Scientist: The target is a thioredoxin family protein from Desulfoluna, possibly just one domain of it, with this sequence: MPETITRLRVGTNAIGIIGLTYHLAEVAKSHGEASDTEITEALFTRLKKRNFIAPGVSERYRHAFFKAYLNFTGRELPGETEETGTGPLSVLILGTGCARCETLESDVRQILSETGITAECDHLRDPGEIAAYGCFAYPGLVINDQLKLAGRVPTQQELKTLLEKAS

The starting design is a 75-residue helical minibinder: SSRRELARDVQDGKNFLRNALEMGDSKEKIEEIVALILNKYAPKGYSEKEVEEARKELEKFIREERRRLRRRRSQ

The predicted pose of the binder on its target:
């Protein structure tokens, strides 16, 4: 029924989506010959009726809905080849620049240097941008657009494992 | 997964909002942050009543914090 709530990964966060499976099935029936863009917009329009989606994150939801559709219909995700590492890692430190945030950033840069992993490392301080990654406690760590942790500084070994697995 | 868990979640939301308010984020950005916080509650199994109570508490906190910040600036 349309009122069933399904957990869906939107960015790095798991969000309850009302009616996801119902609307995936309906769009699969009505848009079987449609372009990916038309499918995505149909899903967004239907799901927006019962799910609050802030304007600033609408594209993130669109991508998540379309990914769910691909899985639902058995199609391969077009972006899976992007995860094979054709470019450098993207690492984001999330926080207001507190001492713990600086410790995390320093640890990341040291490990990248020691392991030789090529990465772009940056520090986001704007609360709206931080919240859009699903992070509500500092410091946060995002690797390749996925929130890996929030509200703590990992051990250097844990951090090395996270960075090596992403490279 | 009880009233204690909700109270922690609401307090975490308040702490995050305090930082955003102190940085001078716009009303629109603050509203967006509240929406993102409440969307994260949905998979935790809180009732509609609990989510609405949390919303009201976050909105009350925002009003109180904005008033506090205005008083500091006028001193």
């Amino acid at each position: 029924m349309p009122e069933t709530i399904t957990r869906l990964r939107v960015g790095t966060n798991a969000i309850g989506i009302i009616g996801l499976t119902y609307h995936l099935a309906e769009v699969a029936k009505s848009h079987g010959e449609a372009s990916d863009t038309e499918i995505t917009e149909a899903l967004f329009t239907r799901l927006k009726k019962r799910n609050f989606i802030a304007p600033g994150v609408s594209e993130r939801y669109r991508h998540a809905f379309f990914k769910a559709y691909l899985n639902f219909t058995g199609r391969e995700l077009p972006g899976e080849t992007e995860e094979t590492g054709t470019g450098p890692l993207s690492v984001l430190i999330l926080g207001t620049g507190c001492a713990r945030c600086e410790t995390l950033e320093s640890d990341v840069r040291q490990i990248l240097s020691e392991t030789g992993i090529t990465a772009e490392c940056d520090h986001l301080r704007d609360p709206g941008e931080i919240a859009a990654y699903g992070c509500f406690a500092y410091p946060g760590l995002v690797i390749n657009d996925q929130l890996k942790l929030a509200g703590r500084v990992p051990t250097q070994q844990e951090l090395k494992t996270l960075l090596e697995k992403a490279s | 997964s009880s009233r204690r868990e909700l109270a922690r979640d609401v307090q975490d939301g308040k702490n995050f909002l305090r930082n955003a308010l102190e940085m001078g984020d716009s009303k629109e950005k603050i509203e967006e942050i509240v929406a993102l916080i409440l969307n994260k509650y949905a998979p935790k199994g809180y009732s509609e009543k609990e989510v609405e109570e949390a919303r009201k508490e976050l909105e009350k906190f925002i009003r109180e914090e904005r008033r506090r910040l205005r008083r500091r600036r006028s001193q």

Where does it sit?

Colleague: All the structures and binding effects here are computed, and none is measured. The binder's first two helices cover a largely nonpolar patch running from target Pro127 to Tyr138. Binder Phe16 lies against Pro127, Ile130, Ala131, Phe136 and Tyr138. At the edges, binder Lys29 forms a salt bridge with target Asp126, and the second helix reaches target Phe52.

Scientist: What happens with asparagine 19 to glutamine in the binder's first helix, plus isoleucine 37 to alanine in its second?

Colleague: That candidate is predicted to weaken binding. In the starting design, Asn19 rests on target Tyr138 and Ile37 on target Phe136. One mutation lengthens a polar side chain and the other trims a hydrophobic one. The candidate has no reliable placement, so I can't separate their effects. The starting design remains the baseline.

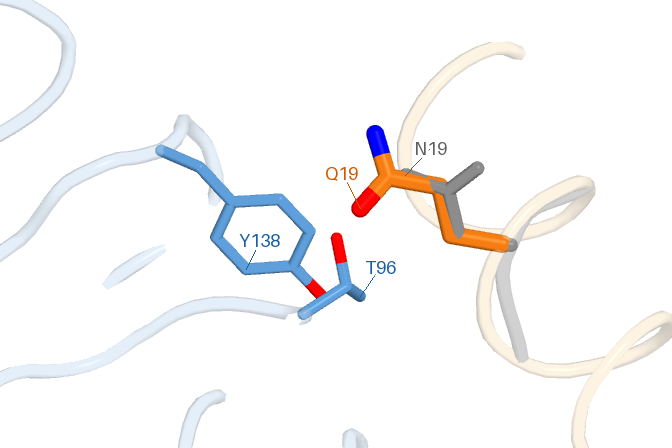
Asparagine 19 to glutamine, overlaid on the baseline pose near target Thr96 and Tyr138, with the old side chain gray, the new one orange and target residues blue. Dashes in these pictures mark polar contacts in a single prediction; the discussion ignores those that don't recur across predictions.

Scientist: How about alanine 20 to isoleucine with methionine 23 to glutamate?

Colleague: Predicted binding weakens, and both are dropped. These first-helix positions touch target Pro127 in the baseline, but the new complex is too uncertain to read. Isoleucine may crowd the proline, or glutamate may be repelled by neighboring target Asp126.

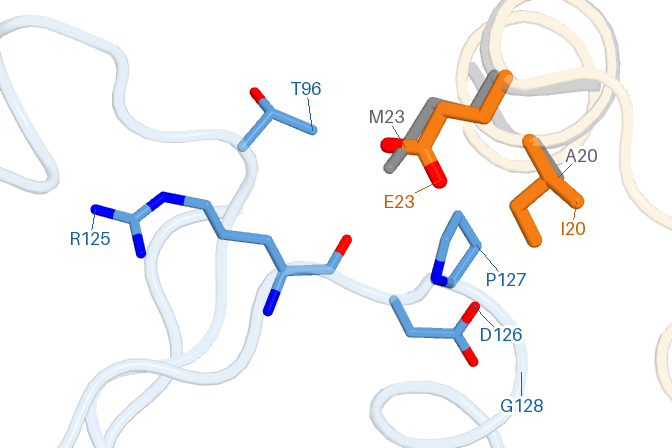
Alanine 20 to isoleucine and methionine 23 to glutamate, overlaid on the baseline pose near target Asp126, Pro127 and Gly128.

Scientist: And alanine 35 to leucine with leucine 36 to tyrosine, in the second helix?

Colleague: The pair is expected to weaken binding, so the baseline stands. Ala35 meets target Phe52, while Leu36 covers target Ala131 and Phe136. No dependable pose emerges with the larger residues. Tyrosine's rigid ring and hydroxyl could fit that nonpolar surface poorly, though Leu35 may share the blame.

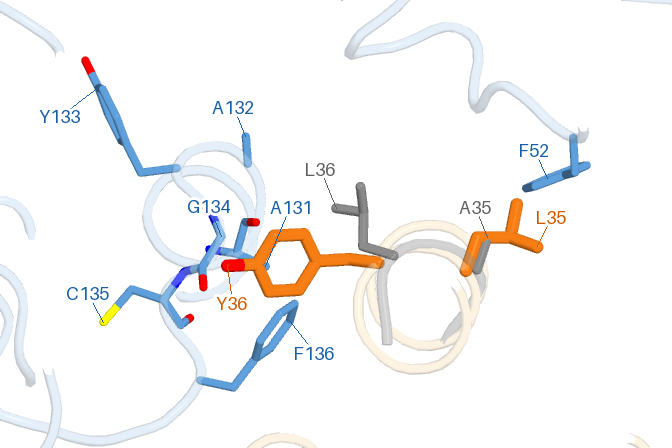
Alanine 35 to leucine and leucine 36 to tyrosine, overlaid on the baseline pose near target Phe52, Ala131 and Phe136.

Scientist: What about proline 43 to alanine in the second helix, with arginine 55 to lysine in the third?

Colleague: Together they are predicted to strengthen binding greatly, and this becomes the baseline. The contacts don't explain it. Neither position touches the target consistently before or after, and binder Ala35 and Asn39 even lose their contacts with target Phe52. Proline lacks the amide hydrogen that helices use for hydrogen bonding, so alanine may steady the helix, but its effect isn't isolated from that of Lys55.

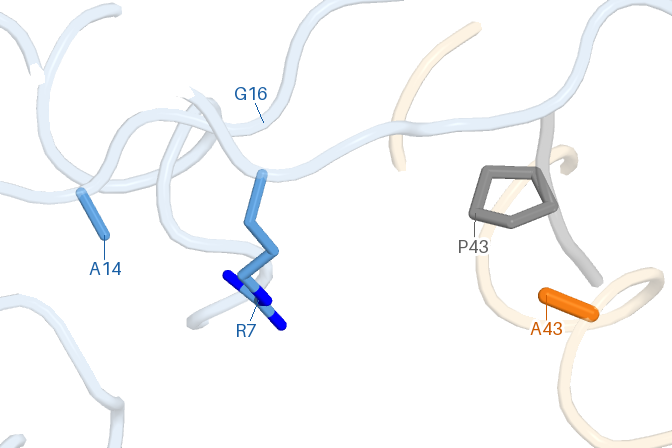
Proline 43 to alanine, with target Arg7, Ala14 and Gly16.

Scientist: On that baseline, what does isoleucine 37 to alanine do alone?

Colleague: It is predicted to strengthen binding and is carried forward. Alanine still touches target Phe136, as isoleucine did. A methyl group may let the helix settle more comfortably against the ring, and alanine also favors helices. This mutation was part of an unfavorable pair earlier, so its value may depend on the surrounding sequence.

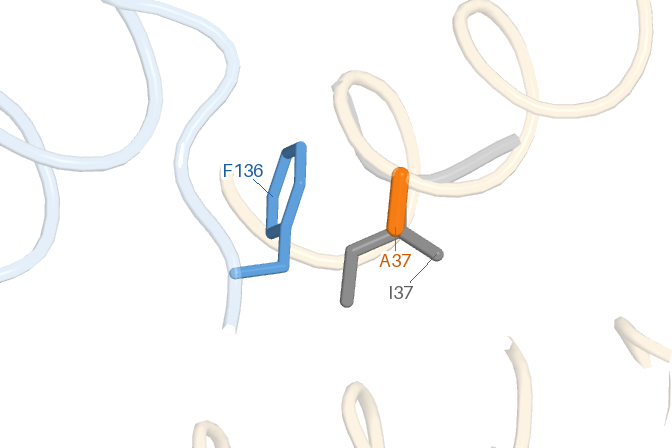
Isoleucine 37 to alanine beside target Phe136, with the previous binder overlaid on the new pose.

Scientist: Next, asparagine 19 to leucine and lysine 40 to isoleucine?

Colleague: Modelled binding is much weaker, and neither is kept. In the current baseline, Asn19 hydrogen-bonds to target Tyr138. Lys40, in the second helix, hydrogen-bonds to the backbone of target Gly134 while lying along that residue and Phe136. The candidate has no trustworthy pose, but neither new side chain can form hydrogen bonds, which is a plausible cause.

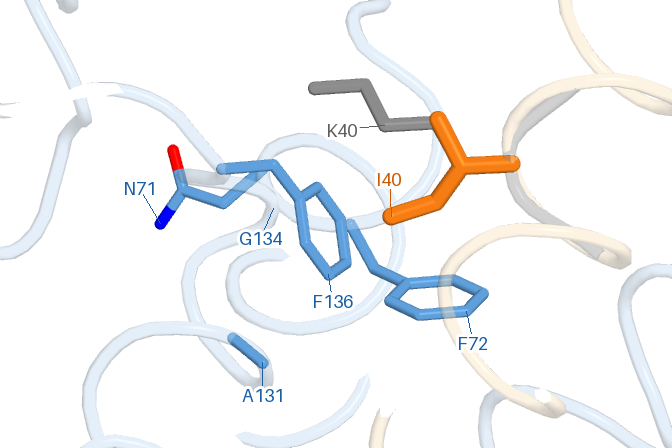
Lysine 40 to isoleucine, overlaid on the baseline pose near target Phe72, Gly134 and Phe136.

Scientist: What does alanine 37 to leucine give?

Colleague: Weaker predicted binding, so Ala37 stays. Leucine still reaches target Phe136, but the binder shifts, and its Asp25 comes close to target Asp126, another negative charge. With both isoleucine and leucine trailing alanine in this background, I infer that there is little room beside that ring.

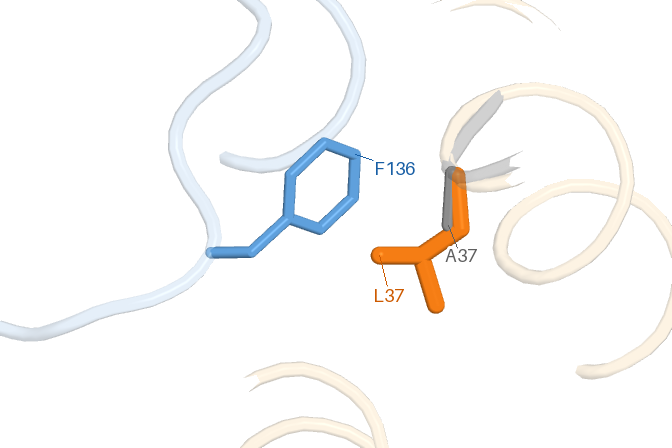
Alanine 37 to leucine beside target Phe136, with the previous binder overlaid on the new pose.

Scientist: Suppose we take leucine 36 to glutamate and lysine 40 to glutamate?

Colleague: That is predicted to weaken binding sharply, and the baseline holds. Leu36 currently sits among target Phe72, Ala131 and Phe136, where a carboxylate would be costly to bury. Glutamate also cannot donate a hydrogen bond to the target's Gly134 backbone as Lys40 can. Either might explain why the candidate finds no convincing position.

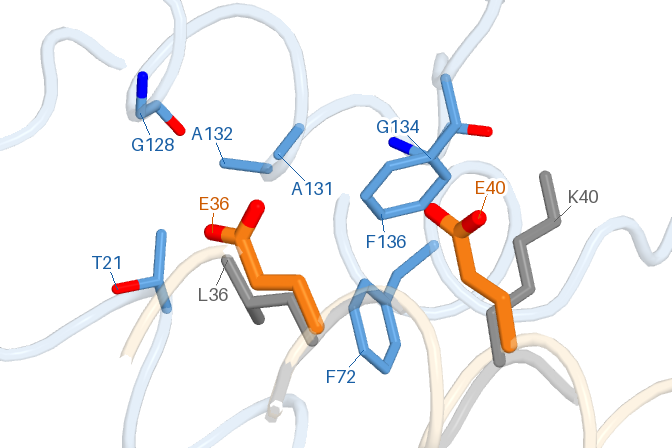
Leucine 36 to glutamate and lysine 40 to glutamate, overlaid on the baseline pose near target Phe72, Ala131, Gly134 and Phe136.

Scientist: And alanine 37 to lysine with asparagine 39 to valine?

Colleague: A large loss of binding is predicted, so both are discarded. Ala37 faces target Phe136, and Asn39 now lies against the target's Lys29 and Phe72. The new pose is unresolved. Lysine may be too long for position 37, consistent with the other large residues there, and valine's branching may also unsettle the helix.

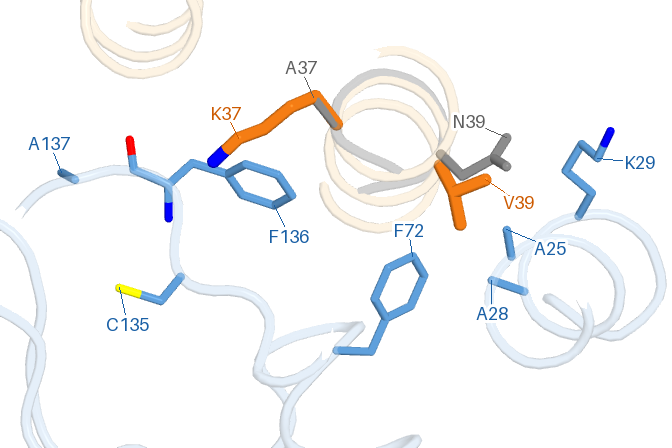
Alanine 37 to lysine and asparagine 39 to valine, overlaid on the baseline pose near target Lys29, Phe72 and Phe136.

Scientist: How does alanine 43 to leucine fare?

Colleague: Predicted binding is essentially unchanged, and Ala43 is retained. Both side chains touch target Thr73, and with leucine, binder Asp25 again approaches target Asp126. The position seems to tolerate extra bulk without profiting from it.

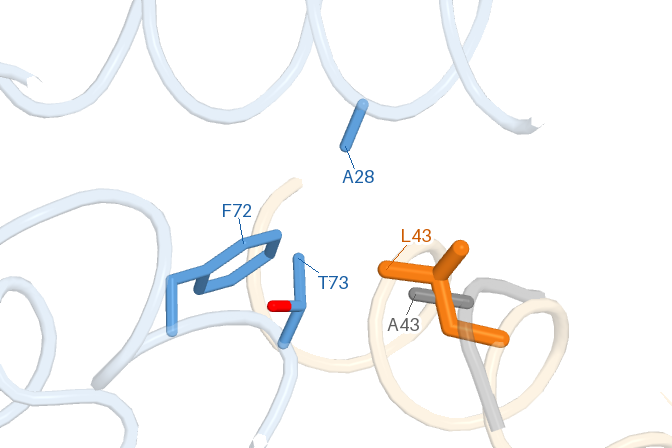
Alanine 43 to leucine, with target Ala28, Phe72 and Thr73.

Scientist: What of glutamate 28 to valine and glutamate 32 to isoleucine, early in the second helix?

Colleague: They leave expected binding about the same, and the baseline stays. Position 28 has no persistent target contact with either residue. Glu32 hydrogen-bonds to target Thr21, whereas isoleucine finds no lasting partner and the binder moves. That hydrogen bond appears dispensable, and the added hydrophobic groups have no steady surface to cover.

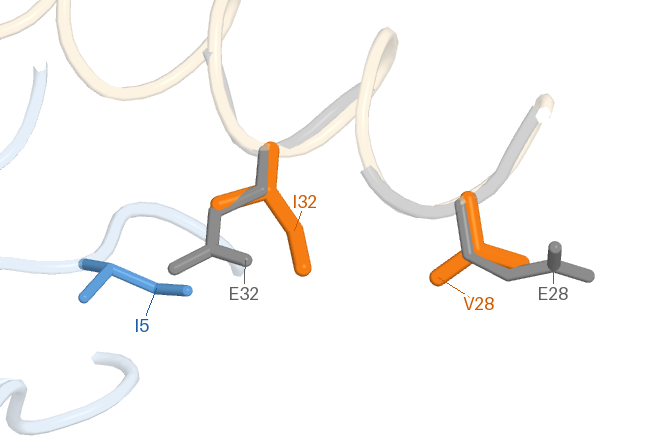
Glutamate 28 to valine and glutamate 32 to isoleucine, with target Ile5 and the previous binder overlaid on the new pose.

Scientist: Then methionine 23 to histidine with asparagine 39 to tyrosine?

Colleague: This candidate is predicted to weaken binding and is set aside. His23 keeps methionine's contact with target Pro127. Tyr39 trades the target's Lys29 for Ala28 and Thr73 while keeping Phe72, and binder Glu32 gains contact with target Tyr22. However, binder Lys40 loses its hydrogen bond and packing with target Gly134, and binder Asp25 nears target Asp126. Those costs may outweigh the gains, though I can't assign them to one mutation.

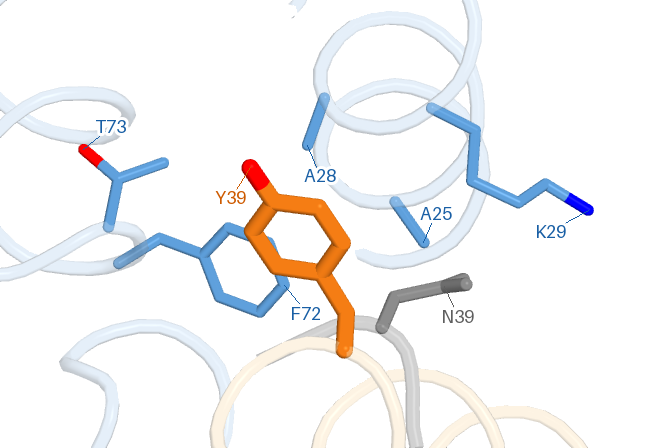
Asparagine 39 to tyrosine, with target Ala28, Lys29, Phe72 and Thr73.

Scientist: What happens with asparagine 19 to glutamine and alanine 35 to methionine?

Colleague: The predictions show stronger binding, making this the new baseline. Gln19 rests against target Tyr138 in place of asparagine's hydrogen bond. Ala35 had no regular partner, but Met35 reaches target Phe52 and Pro55, and binder Asn39 gains a hydrogen bond to the backbone of target Gly16. Methionine's flexible, nonpolar chain plausibly suits those two rings, although the gain belongs to the pair.

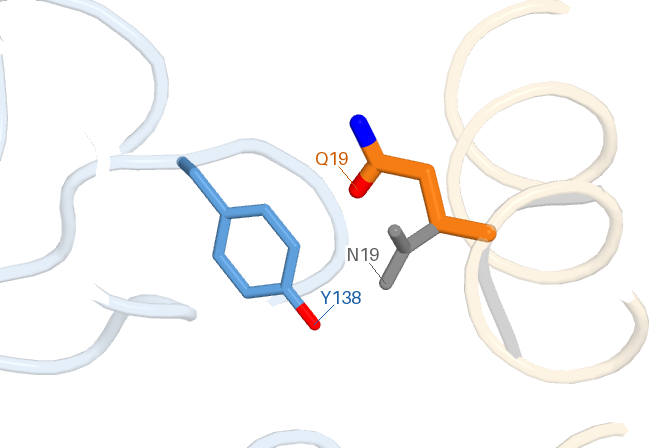
Asparagine 19 to glutamine beside target Tyr138, with the previous binder overlaid on the new pose.

Scientist: How about glutamate 32 to lysine with leucine 36 to alanine?

Colleague: Binding is predicted to weaken, so neither is adopted. Glu32 only grazes target Ala54, while Lys32 lies against target Phe52. Leu36 now spans target Ala131 and Ala132, but alanine keeps only Ala131. Binder Ala20 also loses target Pro127, and binder Ile33 loses target Gly128. Shrinking position 36 may loosen the fit along this target helix, though Lys32 could contribute.

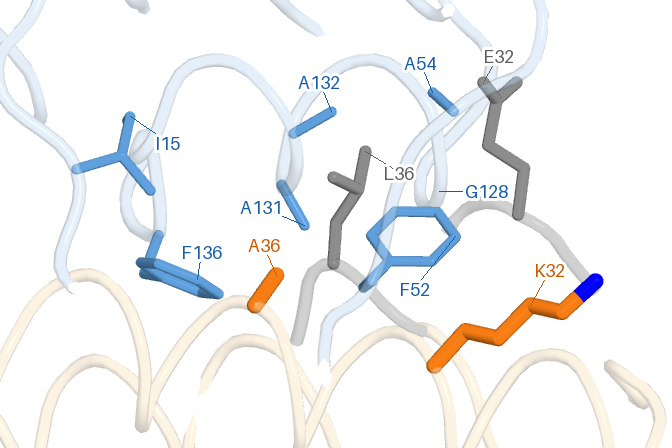
Glutamate 32 to lysine and leucine 36 to alanine, with target Phe52, Ala54, Ala131 and Ala132.

Scientist: And leucine 36 to glutamate with alanine 42 to valine?

Colleague: Predicted binding falls steeply, with the baseline unchanged and no credible pose for the candidate. Leu36 covers target Ala131 and Ala132, and Ala42 touches target Ile18. Valine could crowd that contact, but both candidates carrying Glu36 fare very poorly, which makes charge against a nonpolar surface the likelier suspect.

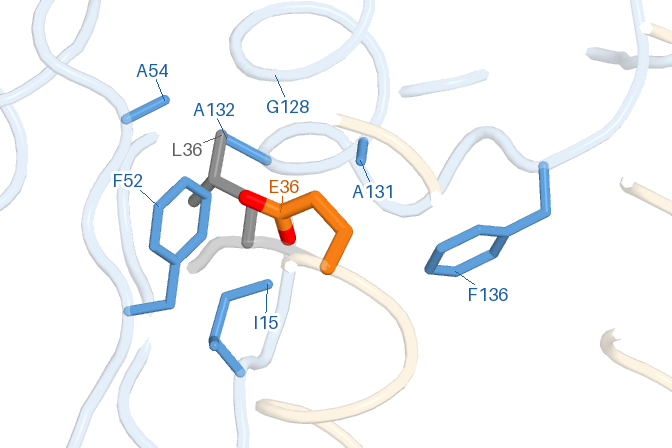
Leucine 36 to glutamate, overlaid on the baseline pose near target Ala131, Ala132 and Phe136.

Scientist: Which design comes out best overall?

Colleague: The one carrying Gln19, Met35, Ala37, Ala43 and Lys55: SSRRELARDVQDGKNFLRQALEMGDSKEKIEEIVMLALNKYAAKGYSEKEVEEAKKELEKFIREERRRLRRRRSQ

Its modelled interface is confident, and it is predicted to bind far more strongly than the start. In this complex, binder Ala43 touches target Ile5, and binder Leu38 and Lys55 join Met35 around target Phe52.

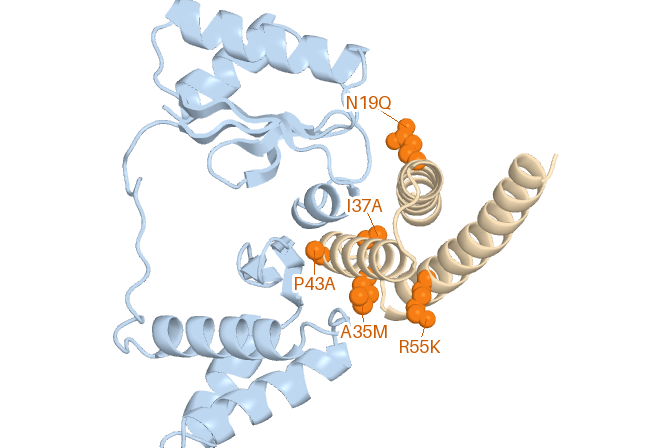
The whole final complex, with the target pale blue, the binder pale orange and side chains that differ from the start as orange spheres.

Scientist: So what does this target want from a binder?

Colleague: The predictions favor nonpolar cover from target Pro127 to Tyr138. Binder Phe16 spans that patch, with Ala20, Met23 and Ile33 around Pro127, though Phe16 and Ile33 are never varied. They favor leucine at 36 over the target's alanines, and a small residue at 37 beside Phe136. Methionine at 35, reaching Phe52 and Pro55, is favored together with glutamine at 19 against Tyr138. The largest predicted gain comes from Ala43 with Lys55, possibly through a steadier helix.

The favored design also keeps polar anchors: binder Lys40 to the target's Gly134 backbone, despite nearby target Arg7, binder Asn39 to the Gly16 backbone, and binder Lys29 to Asp126. The predictions argue against bulk at 37 and, from paired mutations only, against charging, shrinking or enlarging Leu36, replacing Lys40, or adding negative charge near target Asp126.